The binding site on the DUF4476 domain-containing protein from Moraxella poses a problem of mixed chemistry. Its helices present a broad surface of methionine, phenylalanine, leucine and valine, right beside charged glutamate, arginine and lysine side chains. A binder has to cover the nonpolar surface while leaving those charges a partner or access to water.

Target sequence: MNVLKNCIIGLIAILPTMTYANSHLGLYTNDLAKCMVSSLSANDKKIFQNATLQGMFSHPSLNQKNPYSQYEINQTQQQFGRLVTRLFAKDCTKELMIAMYYDNKAVERASETLGVYVMQDLINHPNYERYWLGVEHYMNKQELEHAIQDVLKD

The starting design was a 75-residue helical minibinder: ISEKTLRRFFRTLLLVAAIFVLGAEEVKAFIKDLKKDFDDDDKELFKEVAKNVQDELPDKFTDEERKEILEVFDS

This is the structural model for those sequences.
Amino acid sequence: MNVLKNCIIGLIAILPTMTYANSHLGLYTNDLAKCMVSSLSANDKKIFQNATLQGMFSHPSLNQKNPYSQYEINQTQQQFGRLVTRLFAKDCTKELMIAMYYDNKAVERASETLGVYVMQDLINHPNYERYWLGVEHYMNKQELEHAIQDVLKD
Amino acid sequence: ISEKTLRRFFRTLLLVAAIFVLGAEEVKAFIKDLKKDFDDDDKELFKEVAKNVQDELPDKFTDEERKEILEVFDS
Repeated sequence: MNVLKNCIIGLIAILPTMTYANSHLGLYTNDLAKCMVSSLSANDKKIFQNATLQGMFSHPSLNQKNPYSQYEINQTQQQFGRLVTRLFAKDCTKELMIAMYYDNKAVERASETLGVYVMQDLINHPNYERYWLGVEHYMNKQELEHAIQDVLKD
Repeated sequence: ISEKTLRRFFRTLLLVAAIFVLGAEEVKAFIKDLKKDFDDDDKELFKEVAKNVQDELPDKFTDEERKEILEVFDS
């Protein structure tokens, strides 16, 4: 039995569900977070994911490997700006106003849940799993098994 | 909705993404860059976010790495 293969598959396949994200929010902030999550279409999620990754790649520690063109960045910024406006001004306006009345950091706390939801969708995608299966193809399992056995002997 | 709140909204999203995608050394470097503009409330907010997101990913970082990541906020 390949212990390394089972560990890799287990880590990818057994990601936490939404239960974690909801347990630390107040009632109304949780309602805001649920509204925002439920208001995202599949295309909205893609816009959200691209904008978040582009923002991450803009930092000096990461920007050397930025795969996005300036044109793509500009288009995504426009789309994401419209998406955020829609979420707050149309889709979830009532939930936002109620949550902010009871929690002056409601937007910040709900954004954590929204970010986790969006990022979990990325790592659960079949293409992500396919990437890691490709990595496994190049691994030397015999060398790893021998190294593990040597540590266990000591 | 204040400009400060929106800035925190976007920075929270970025920090969550960084913790999901990057290794421990890259996350620490990312936080060092991000915290250059933190006020006192930002530090408390984003350290809590980092803790909560790492709890969502219990198998990604070792206990020592989790500790090191959170300590970057205090340095």

Its first helix supplied most of the interface, and its third reached the charged patch. Each variant below was made from the current lead, initially this design, and compared with it. All effects on binding were estimated from computed structures, and neither has been checked by experiment.

## Variant 1: Ala29→Glu

The Ala29→Glu variant ranked about the same as the starting design and was not carried forward. Ala29, in the binder's second helix, had no persistent contact with the target, and glutamate only grazed target His59. The position probably lay too far toward the edge for the added charge to matter.

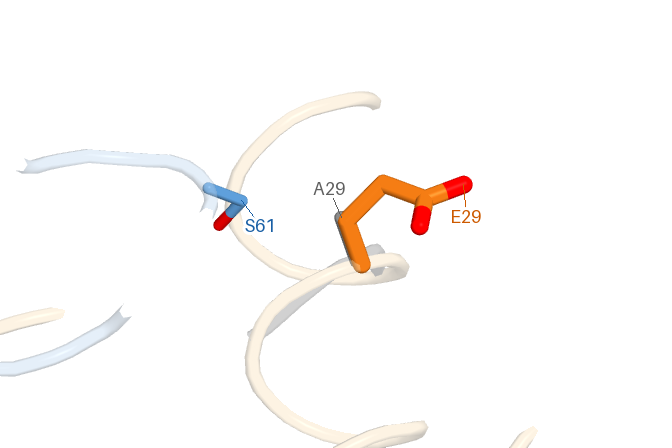
Ala29→Glu, with the old side chain in gray, the new one in orange and target Ser61 in blue. Only one of the repeated predictions is pictured each time, with dashes for its possible hydrogen bonds; the text follows the consensus of the predictions, so the two can differ.

## Variant 2: Ala17→Arg

With Ala17→Arg, the design ranked far worse. The alanine methyl group on the first helix had rested against target Thr52 and Met119, whereas the arginine variant could not be placed reliably on the target. A long, charged side chain probably found neither room nor a compensating charge there.

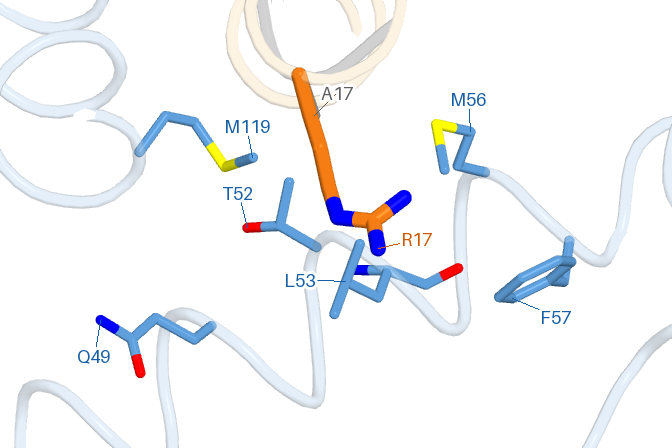
Ala17→Arg laid onto the earlier design's pose, near target Thr52, Leu53, Met56 and Met119.

## Variant 3: Leu14→Pro

Leu14→Pro ranked better, and this variant became the current lead. Proline lay against target Gly55 and Met56, just as leucine had, and the differences appeared elsewhere. Binder Ile1 reached target Met100, binder Phe9 gained a backbone hydrogen bond to target Ser111, and binder Leu13 exchanged target Ser111 for Phe80.

Proline lacks an amide hydrogen and often bends or destabilizes a helix. Here, a small adjustment of the first helix may have seated its other residues more favorably.

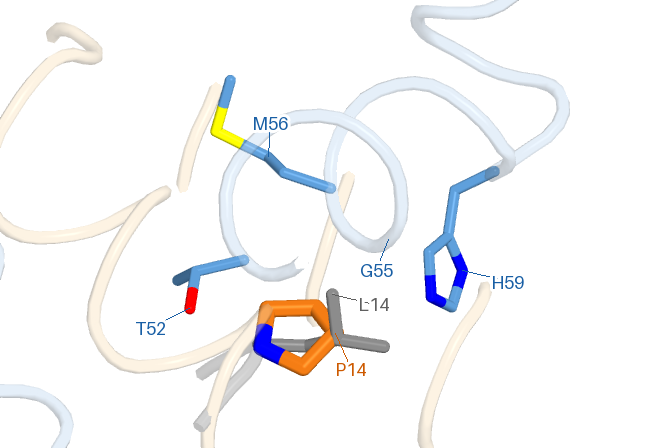
Leu14→Pro beside target Thr52, Gly55, Met56 and His59.

## Variant 4: Phe9→Glu

The Phe9→Glu substitution ranked far worse than the current lead. From the first helix, the phenylalanine ring had nestled among target Met36, Val84, Phe88, Val107, Ser111 and Leu114. With glutamate, no dependable binding arrangement emerged. Burying a carboxylate in this largely hydrophobic pocket would strip away its water with little in return, a likely reason for the decline.

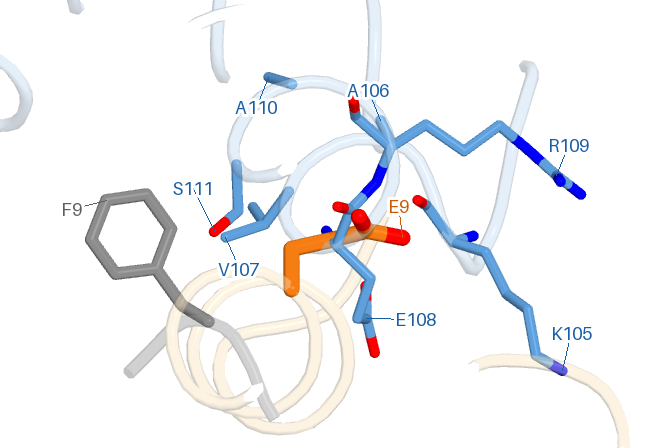
Phe9→Glu superimposed on the earlier design's pose, with target Val107, Glu108 and Ser111.

## Variant 5: Phe20→Met

Phe20→Met ranked worse, so phenylalanine stayed. Near the end of the first helix, its ring had covered target Val116, Met119, Gln120 and Ile123. Methionine kept these contacts except Ile123, and the hydrogen bond between binder Phe9 and target Ser111 also disappeared. Although nonpolar, a slender, flexible chain apparently covered this patch less well than a broad ring.

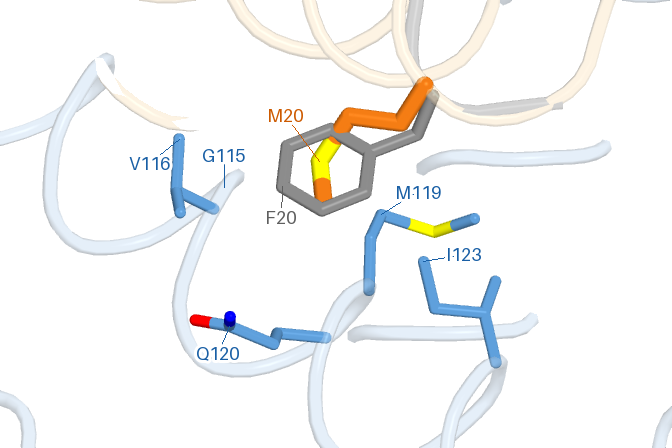
Phe20→Met, with the old binder laid onto the new pose beside target Val116, Met119, Gln120 and Ile123.

## Variant 6: Thr12→Tyr

The design carrying Thr12→Tyr ranked far worse. Threonine, midway along the first helix, had sat against target Ser111 and Glu112, but with tyrosine the binder's placement became uncertain. The large phenolic ring was probably too bulky for a spot so close to the target helix.

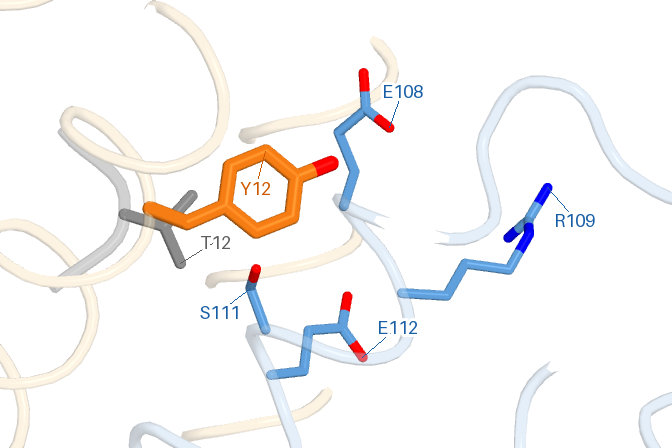
Thr12→Tyr with target Glu108, Arg109, Ser111 and Glu112.

## Variant 7: Asp55→Trp

Asp55→Trp ranked worse and was set aside. Neither the current lead's aspartate nor the tryptophan held a lasting target contact from this third-helix position. Farther away, binder Ile1 lost target Met100, and binder Phe9 lost its hydrogen bond to target Ser111. The local contacts did not explain these distant changes.

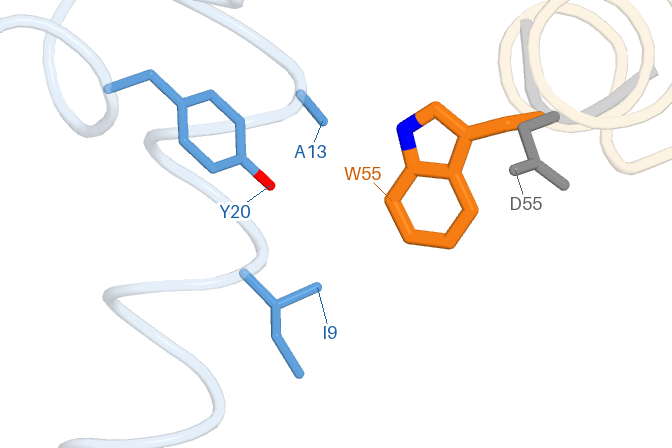
Asp55→Trp shown with target Ile9, Ala13 and Tyr20.

## Variant 8: Thr12→Ile

With Thr12→Ile, the design ranked better, and the substitution joined Pro14 in the current lead. Isoleucine preserved threonine's contacts with target Ser111 and Glu112 and added packing against Glu108.

Both side chains branch at the beta carbon, but isoleucine has an ethyl group in place of the hydroxyl. That modest extension probably covered more of the glutamates' hydrocarbon stems without the crowding expected from tyrosine. Even a charged residue offers nonpolar surface below its tip.

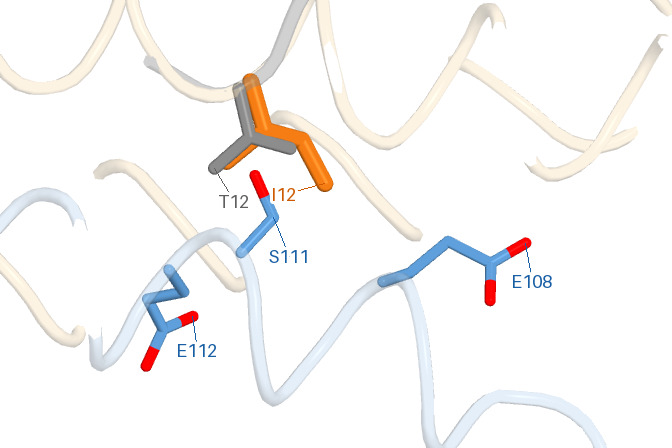
Thr12→Ile beside target Glu108, Ser111 and Glu112.

## Variant 9: Asn52→Lys

The Asn52→Lys variant ranked worse. Asparagine on the third helix had both touched and hydrogen-bonded to target Glu112. Lysine still lay against Glu112 and reached target His24, but it lost the hydrogen bond and brought its positive charge near target Arg109. That loss and the repulsion probably outweighed any attraction to the glutamate.

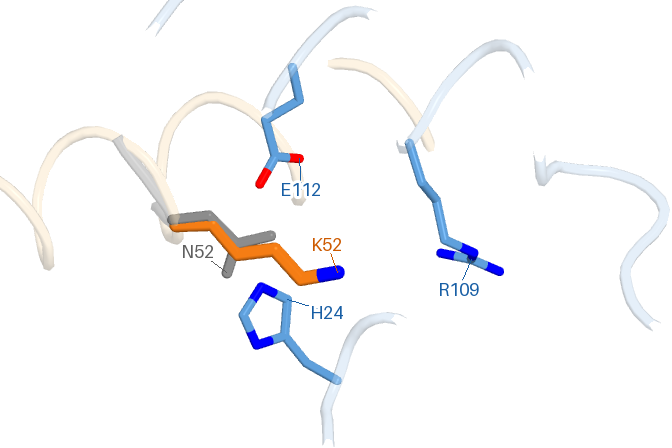
Asn52→Lys among target His24, Arg109 and Glu112.

## Variant 10: Leu13→Glu

Leu13→Glu ranked far worse. Leucine on the first helix had fitted against target Phe48, Thr52 and Phe80, of which glutamate retained only Phe48. Its neighbors suffered too: binder Phe9 lost target Val107 and its hydrogen bond to Ser111, while binder Ile12 lost contact with that same serine. A charge facing the aromatic patch seems to have unsettled this whole stretch of helix.

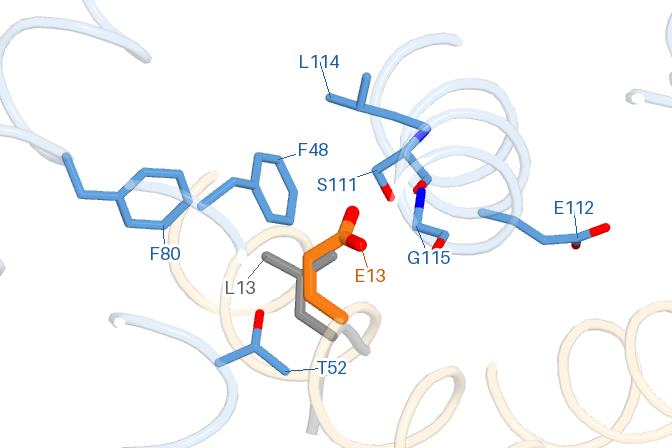
Leu13→Glu with target Phe48, Thr52, Phe80 and Ser111.

## Variant 11: Ile12→Gln

After Ile12→Gln, the design ranked far worse. Glutamine touched target Glu108 and formed a hydrogen bond to its backbone, but gave up isoleucine's contacts with target Ser111 and Glu112. An interface hydrogen bond largely replaces bonds to water, so its net benefit can be small. Here it apparently could not make up for the lost packing of a compact, branched side chain.

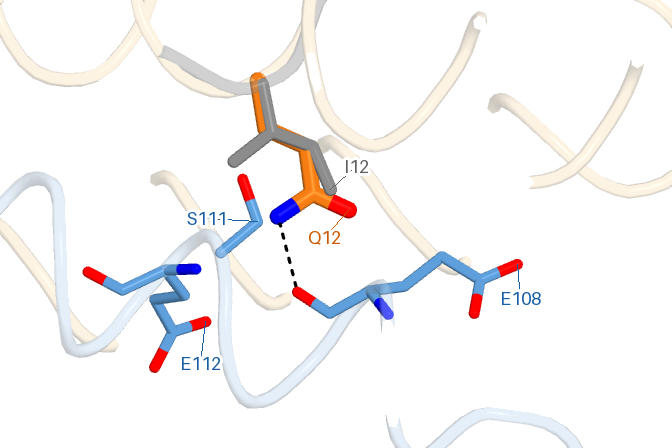
Ile12→Gln next to target Glu108, Ser111 and Glu112.

## Variant 12: Phe9→Asn

The Phe9→Asn substitution ranked far worse. It removed the ring from the pocket around target Val84, Phe88 and Val107, and no well-defined complex was predicted. Because asparagine is neutral, charge alone could not account for both this result and that of glutamate. The likelier common cause was the exchange of a large hydrophobic anchor for a smaller, polar group.

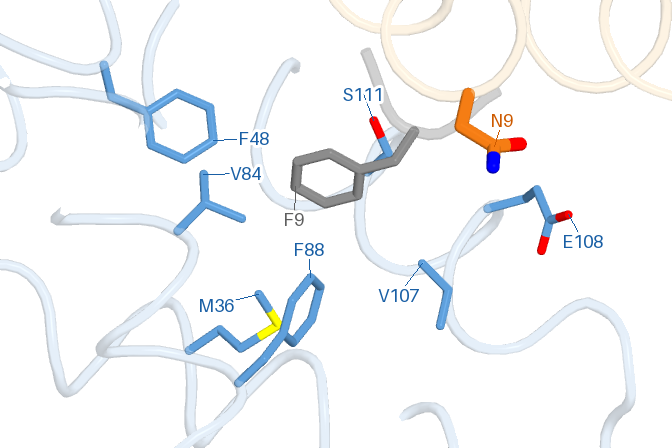
Phe9→Asn laid onto the earlier design's pose, among target Met36, Val84, Phe88 and Val107.

## Variant 13: Ala18→Val

Ala18→Val ranked far worse. Alanine on the first helix had rested on target Met56, and the valine variant had no trustworthy placement. Valine adds only two carbons, but its branch may have crowded the methionine, and it also favors helices less than alanine does. Either effect could have contributed.

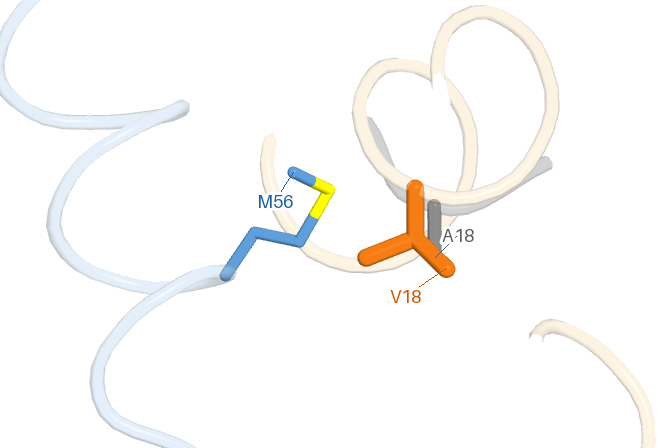
Ala18→Val superimposed on the earlier design's pose beside target Met56.

## Variant 14: Ile12→Lys

The variant with Ile12→Lys ranked far worse. Isoleucine had fitted against target Glu108, Ser111 and Glu112, yet despite the nearby acids, lysine left the binding arrangement unresolved. Together with tyrosine and glutamine, this suggested that a compact, beta-branched shape mattered more here than complementary charge.

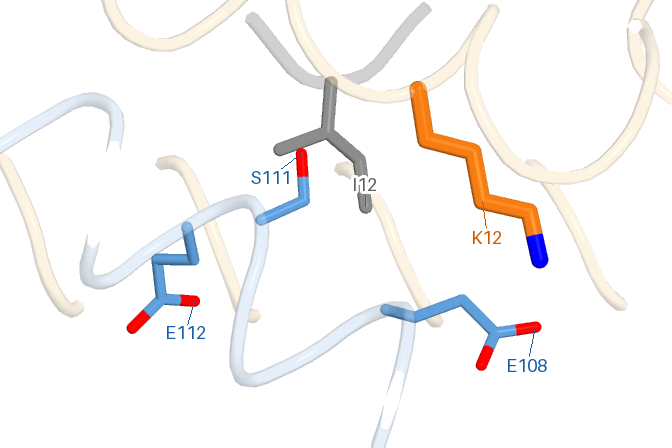
Ile12→Lys laid onto the earlier design's pose, with target Glu108, Ser111 and Glu112.

## Variant 15: Ile1→Phe

With Ile1→Phe, the design ranked far worse. Isoleucine at the binder's amino terminus had lain against target Phe88, Leu96 and Met100, while the phenylalanine variant could not be positioned with certainty. Both residues are hydrophobic, so the size or rigid shape of the ring was the more plausible problem.

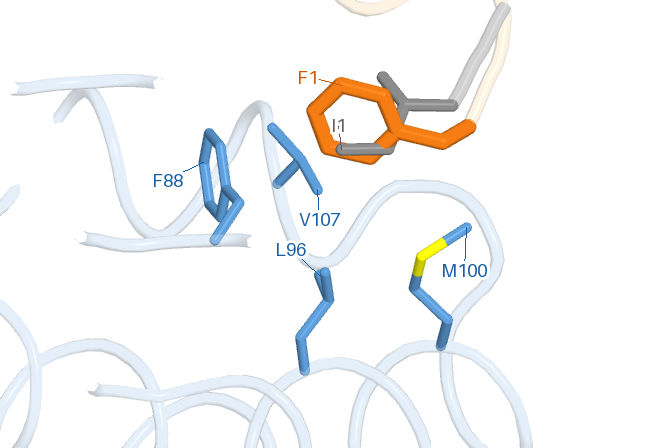
Ile1→Phe near target Phe88, Leu96, Met100 and Val107.

## Variant 16: Glu56→Tyr

Glu56→Tyr ranked far worse, leaving the current lead unchanged. Glutamate on the third helix had leaned against target Val116, and the tyrosine variant yielded no reliable complex. The ring may have been hard to accommodate, but that modest contact did not explain so large a decline.

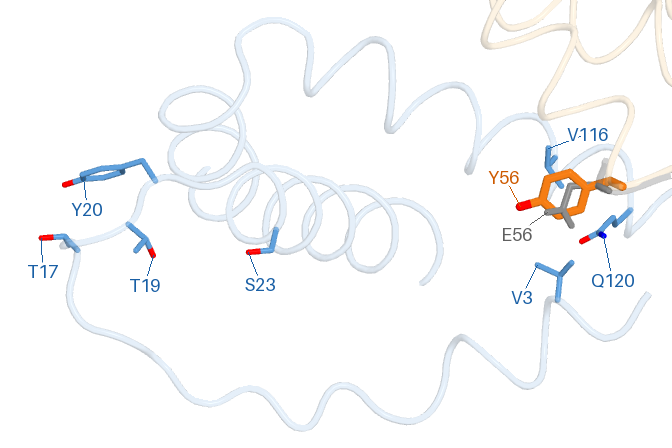
Glu56→Tyr with target Tyr20, Ser23, Val116 and Gln120.

## The final design

The best design overall carried Leu14→Pro and Thr12→Ile. It ranked far better than the starting design, and its interface was predicted with confidence.

Final sequence: ISEKTLRRFFRILPLVAAIFVLGAEEVKAFIKDLKKDFDDDDKELFKEVAKNVQDELPDKFTDEERKEILEVFDS

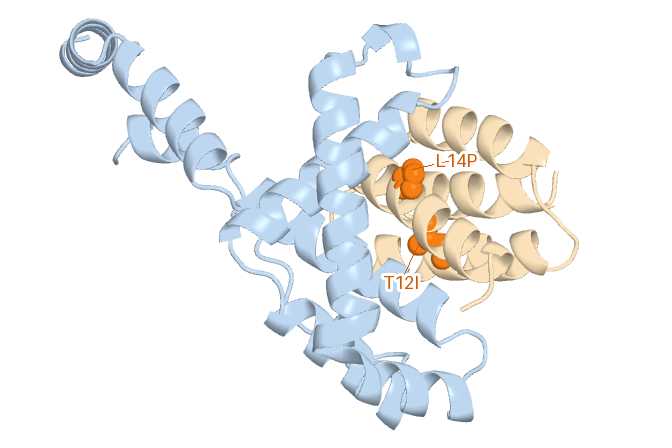
The final complex, with the target in pale blue, the binder in pale orange and the side chains that differ from the start as orange spheres.

## What this target wants from a binder

The predictions favored a closely fitted hydrophobic face on the binder's first helix. Phe9 filled the pocket around target Val84 and Phe88, Leu13 met target Phe48 and Phe80, and Phe20 stretched from target Val116 to Ile123. Around these anchors, the preferred binder residues were a branched aliphatic isoleucine at positions 1 and 12, proline at 14, and small alanines at 17 and 18.

At the charged patch, the favored model paired binder Arg8 with target Glu108 and binder Glu48 with target Arg109, although neither salt bridge was varied. It also kept binder Asn52 as a neutral hydrogen-bond partner for target Glu112, along with binder Asp55 and Glu56.

The predictions argued against polar or charged replacements at binder positions 9 and 13, long or bulky side chains at 12, enlargement at 17 or 18, and a positive charge at 52. They also disfavored removing the ring at 20 or adding one at 1, 55 or 56. For predicted binding, the shape of a side chain mattered alongside its hydrophobicity.